Interviewer: The target is an MBL fold metallo-hydrolase from Pseudomonas.

Target sequence: AIETVTGSCHQLCMDAVNNLLIDCGSVQAAENSDVTGFGFPPASIRALLLTHVHNDHVGRIPELLASGYKGPIICSEPSAHLLPLVMEDILGIHFGRDSAQVNRHLDAIDKRTIALPFDSWFELIATESLHCRVRLQRAGHILGSACIECDLT

Starting minibinder: MVIIPPSKDGVKVEASPPPPGSGQRTHIRVVRDENGNATIRIDIEDIPVDPSQPDRVTITMKREGNVEEITVLQIRN

Designer: All structures and outcomes here are computed predictions, with no experiment behind them.

Interviewer: What do D43→G and I44→L do in the binder's fourth strand?

Designer: D43 hydrogen-bonds to target H141 and rests against C147, while I44 meets target H10. The pair is predicted to be very harmful. No reliable binding pose emerges, perhaps because glycine both removes the hydrogen-bonding side chain and loosens the strand.

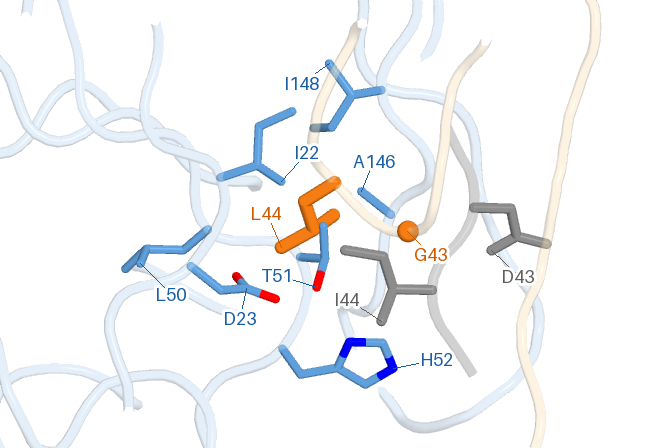
D43→G and I44→L are overlaid on the earlier pose near target I22, D23, T51 and H52, with old side chains gray, new ones orange and target residues blue. These views use one predicted model apiece and draw its polar contacts as dashes; the text counts only contacts that most of the models share.

Interviewer: What about G10→R and Q24→E, in the second and third strands?

Designer: G10 grazes target C13 and M14, and Q24 grazes target S8, H10 and H57. The variant scores far below the start and cannot be placed with confidence. Such light contacts leave the cause unclear.

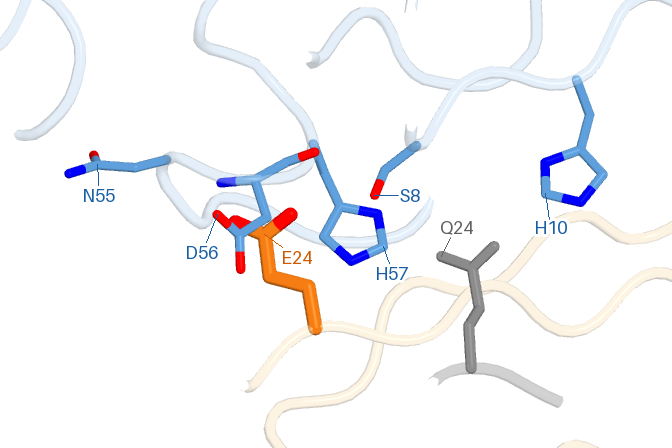
Q24→E is overlaid on the earlier pose near target S8, H10 and H57.

Interviewer: And the loop change D9→S, with D43→Y?

Designer: D9 only brushes target M14, while D43 has its bond to target H141. The predicted effect is strongly negative, and the pose is uncertain. A bulky ring may be a poor substitute for a small hydrogen-bond acceptor, though neither change is isolated.

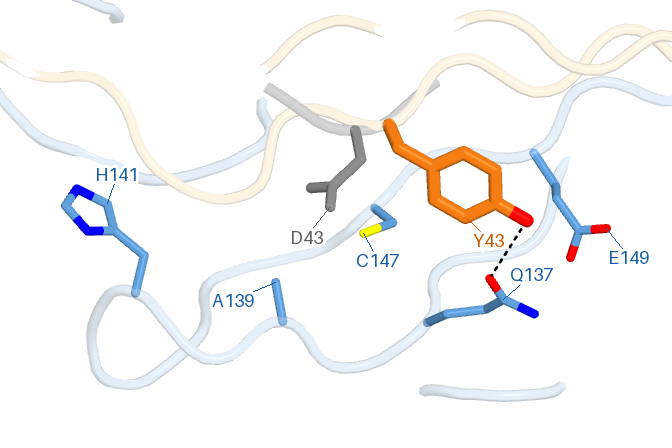
D43→Y is shown beside target Q137, H141 and C147.

Interviewer: How do V13→E in the second strand and T39→S in the fourth fare?

Designer: V13 lightly contacts target Q11 and L12. T39 lies against target E149 and D151, hydrogen-bonding to the latter. The modelled interface deteriorates, so the start remains the current lead. S39 keeps the bond but loses the packing, and E13 finds no lasting partner. The pose shifts and binder K12 loses its backbone bond to target C13, losses that may outweigh a new salt bridge from binder R41 to target E149.

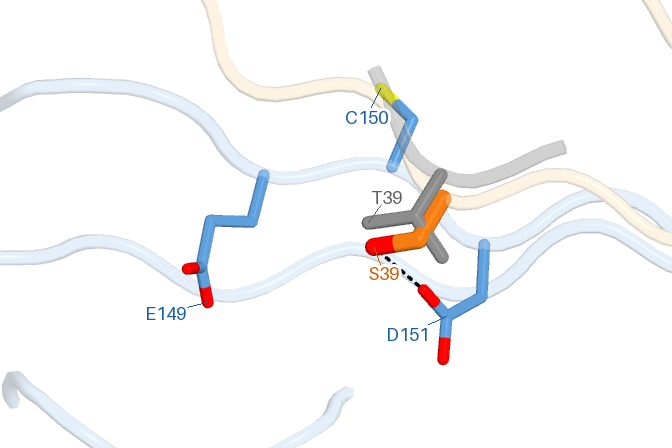
T39→S is shown with target E149, C150 and D151.

Interviewer: What happens with T26→L in the third strand and A38→I in the fourth?

Designer: T26 touches and hydrogen-bonds to target H10, and A38 pairs with the backbone of target L152. The modelled interface improves, making this the current lead. L26 still leans on target H10, which gains hydrogen bonds from binder Q24 and the S16 backbone, and I38 keeps the pairing. Leucine may cover the histidine ring while neighbours satisfy its polar atoms, but either change could be responsible.

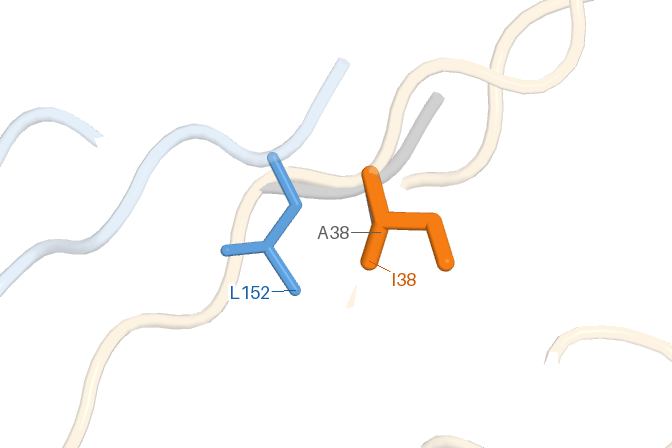
A38→I is shown next to target L152.

Interviewer: From there, what do R41→S and I44→N do to the fourth strand?

Designer: R41 hydrogen-bonds to target Q137 and lies along C147, and I44 contacts target H10. The result is far inferior by the score. The binder adopts a different pose in which neither new residue holds a contact, possibly because short polar side chains cannot replace the lost reach and nonpolar surface.

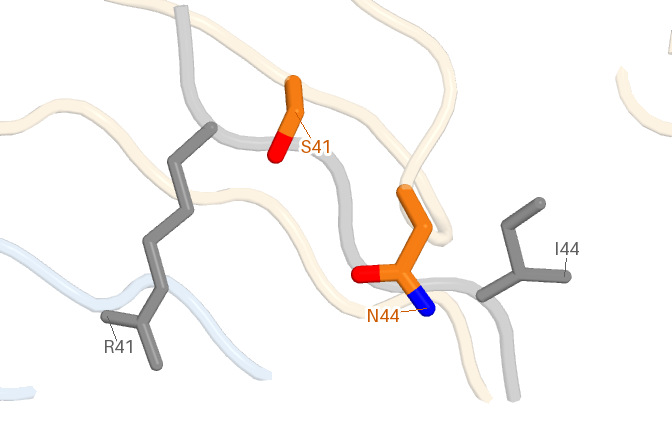
R41→S and I44→N are shown with the old binder overlaid on the new pose.

Interviewer: What about E14→Q in the second strand, with D43→S?

Designer: E14 pairs with the backbone of target Q11, and D43 engages target H141 and C147. This is predicted to be harmful. Q14 keeps the pairing and also reaches target C13, while S43 retains only target C147. Losing the histidine bond is a plausible cause.

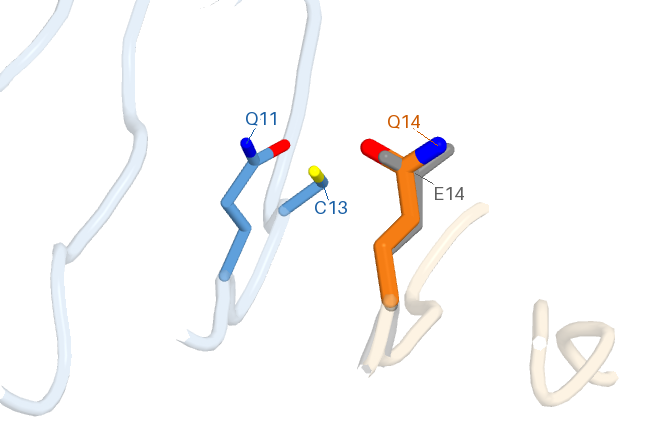
E14→Q is shown with target Q11 and C13.

Interviewer: And S16→P, also in the second strand, with R41→V?

Designer: S16 hydrogen-bonds to target G7, C9 and H10, and R41 to target Q137. The variant scores below the current lead. P16 rests against target C9, H10 and V27, and V41 against target E149. Those hydrogen bonds are gone, and nonpolar contact apparently does not make up for them.

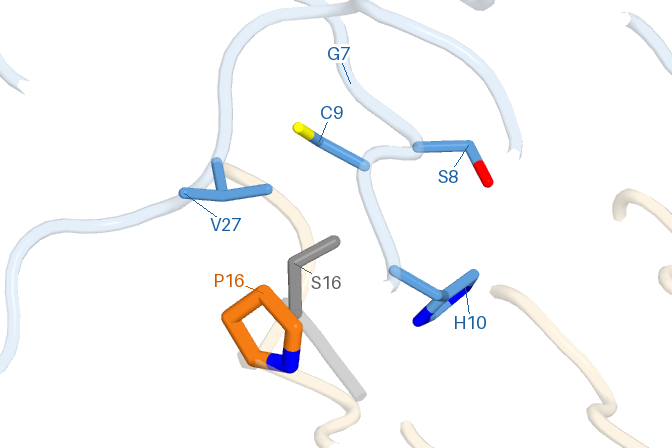
S16→P is shown among target G7, C9, H10 and V27.

Interviewer: How does the round with A15→R and Q24→N go?

Designer: A15, in the second strand, skims target H10, while Q24 hydrogen-bonds to target S8 and H10. The modelled interface deteriorates sharply. R15 now lies against that histidine, but N24 makes neither bond. Asparagine is one carbon shorter than glutamine and may simply fail to reach.

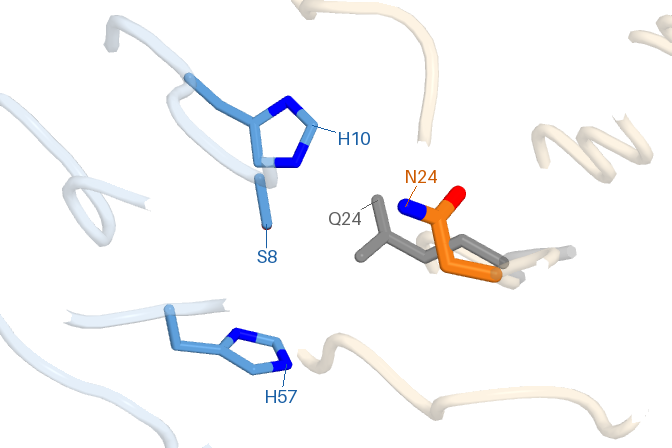
Q24→N is shown near target S8, H10 and H57.

Interviewer: What comes of P5→Q in the first strand, with A15→V?

Designer: P5 has no persistent target contact, and A15 only that faint one with target H10. The predicted effect is positive, and both changes carry forward. Q5 merely brushes target C13, and V15 has no stable partner, but the pose shifts. Binder M1 settles against target C9, Q11 and V27, while binder K12 and E14 lose their backbone bonds. The first strand seems to take over from the second, perhaps because removing proline makes it better at pairing.

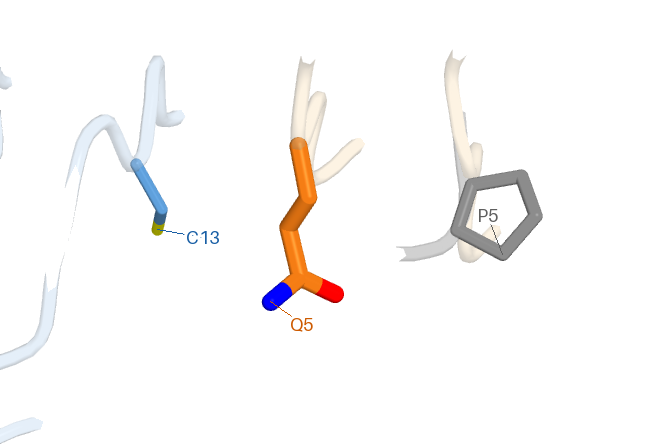
P5→Q is shown near target C13, with the old binder overlaid on the new pose.

Interviewer: What about P6→V, next along that strand, with L26→Y?

Designer: P6 sits against target L12, and L26 against target H10. This scores well below the current lead. V6 gains a backbone bond to target C13 and contact with L152, Y26 stays on the histidine, and binder R76 loses its bond to target Q28. Tyrosine may be too bulky here, but the contacts do not clearly explain so large a drop.

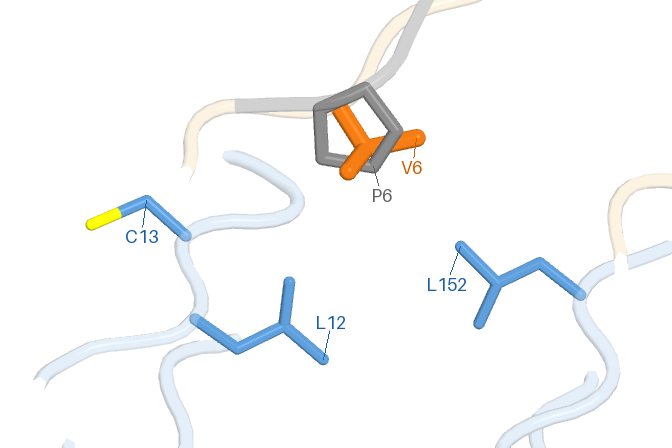
P6→V is shown with target L12, C13 and L152.

Interviewer: And P6→I with I38→P?

Designer: P6 again starts on target L12, and I38 pairs with the backbone of target L152. The pair is predicted to be helpful and gives the new current lead. I6 contacts target L12, M14 and L152 and forms a backbone bond with C13. P38 keeps its backbone bond and adds packing against target L152. Isoleucine supplies a backbone NH that proline lacks and probably fills this hydrophobic patch better, though the credit cannot be divided.

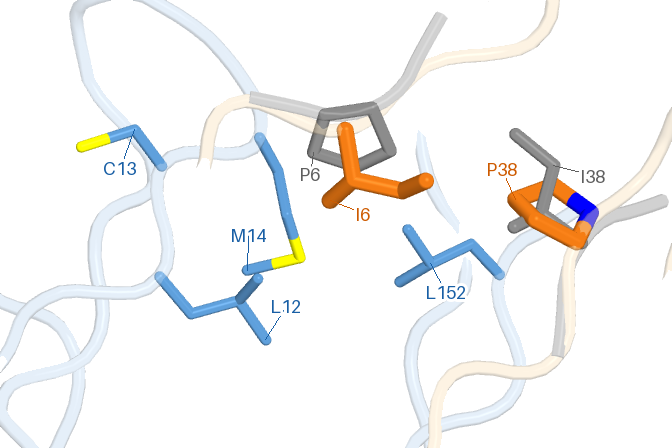
P6→I and I38→P are shown with target L12, C13, M14 and L152.

Interviewer: What do R41→L and I42→Y do in the fourth strand?

Designer: R41 lies along target C147, while I42 touches target L12 and pairs with the backbone of I148. The predicted effect is strongly negative. With no trustworthy pose, I can only suggest that tyrosine crowds a space suited to isoleucine, or that arginine is missed.

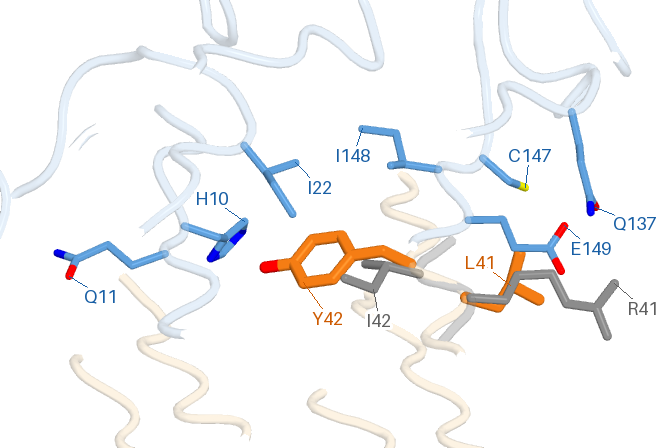
R41→L and I42→Y are shown near target I22, Q137, C147 and I148.

Interviewer: How about M1→I at the binder's tip and S22→M in its third strand?

Designer: M1 nestles against target C9, Q11 and V27, and S22 hydrogen-bonds to target T6 and the G7 backbone. The variant is much inferior by the score. I1 contacts target Q28 instead, and M22 touches target G7 without either bond. Both the flexible reach at position 1 and the hydroxyl at 22 may matter.

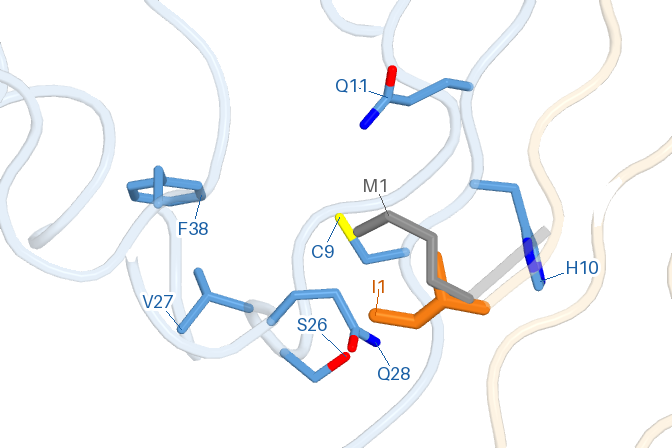
M1→I is shown among target C9, Q11, V27 and Q28.

Interviewer: What follows from I4→L in the first strand, with I44→Q?

Designer: I4 makes backbone bonds with target Q11 and C13 and leans on L12. I44 has only glancing contacts, including target H10, I22 and H141. The changes are predicted to be very harmful, leaving no dependable pose. Isoleucine favors strand geometry, so either replacement might unsettle the sheet.

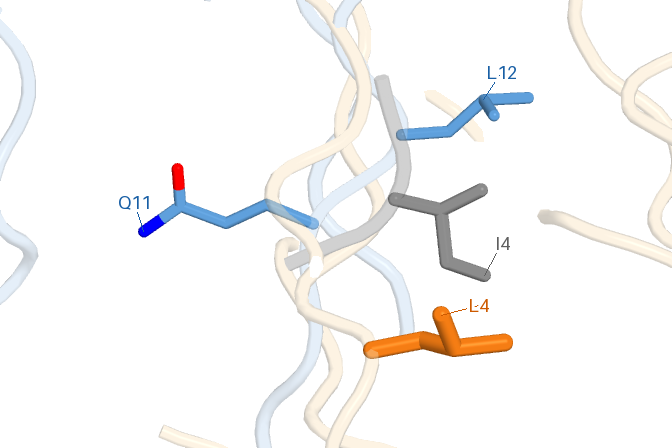
I4→L is overlaid on the earlier pose beside target Q11 and L12.

Interviewer: And S16→G with I42→Y?

Designer: S16 by now has no consistent target contact, while I42 meets target L12 and I148. The modelled interface deteriorates greatly. G16 remains unengaged, and Y42 keeps the backbone bond but trades target L12 for I22. Both variants with this tyrosine fare badly, which suggests a poor fit, though glycine could also loosen the binder.

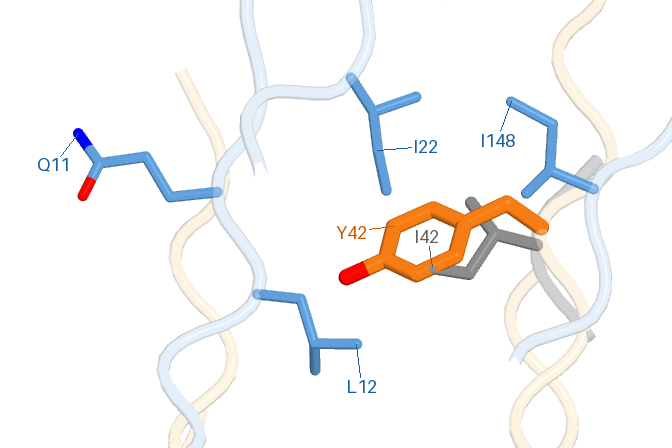
I42→Y is shown with target Q11, L12, I22 and I148.

Interviewer: What about I42→V, with the loop change P48→F?

Designer: I42 has those same contacts, and P48 has no regular target partner. This scores far below the current lead, and its placement is unresolved. Valine may underfill the space by target L12, or the loop may need proline's stiffness.

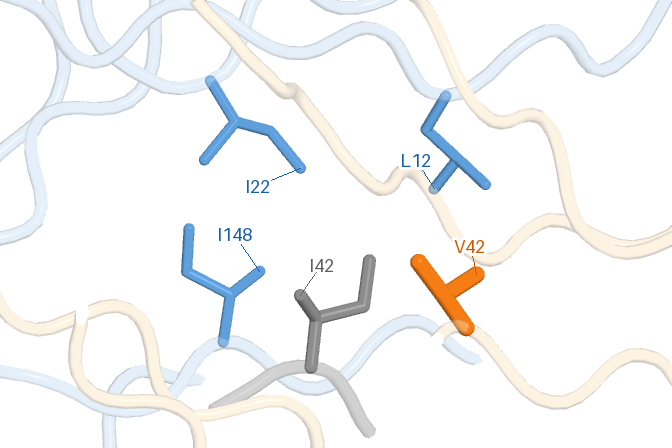
I42→V is overlaid on the earlier pose near target L12, I22 and I148.

Interviewer: Which design comes out best overall?

Designer: The one carrying P5→Q, P6→I, A15→V, T26→L and A38→P, the last by way of isoleucine. It scores far above the start, and its interface is predicted with confidence.

Its sequence is: MVIIQISKDGVKVEVSPPPPGSGQRLHIRVVRDENGNPTIRIDIEDIPVDPSQPDRVTITMKREGNVEEITVLQIRN

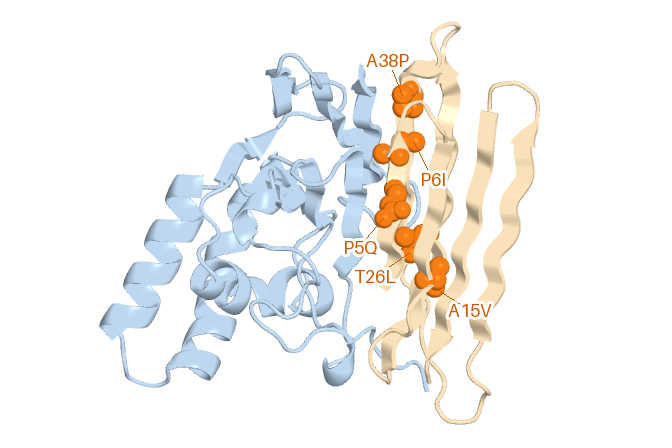
The whole final complex is shown with the target pale blue, the binder pale orange and side chains that differ from the start as orange spheres.

Interviewer: So what does this target want from a binder?

Designer: The predictions favor backbone pairing along two target strands. Binder V2, I4 and I6 pair with target Q11 and C13, while binder P38, I40 and I42 pair with target L152, C150 and I148. Between them, isoleucines at binder positions 4, 6, 40 and 42 gather around target L12. Nearby, a flexible methionine suits binder position 1, and leucine at 26 covers target H10.

At the edges, they favor polar side chains of suitable length: binder S22 for target T6 and G7, Q24 for target S8 and H10, T39 for target D151, D43 for target H141, D46 for target H57, and R76 for target Q28.

They disfavor variants that put tyrosine at binder position 26 or 42, shorten Q24 or I42, or replace R41, D43 or I44. Because every change comes with a partner, each of these single-position preferences remains an inference.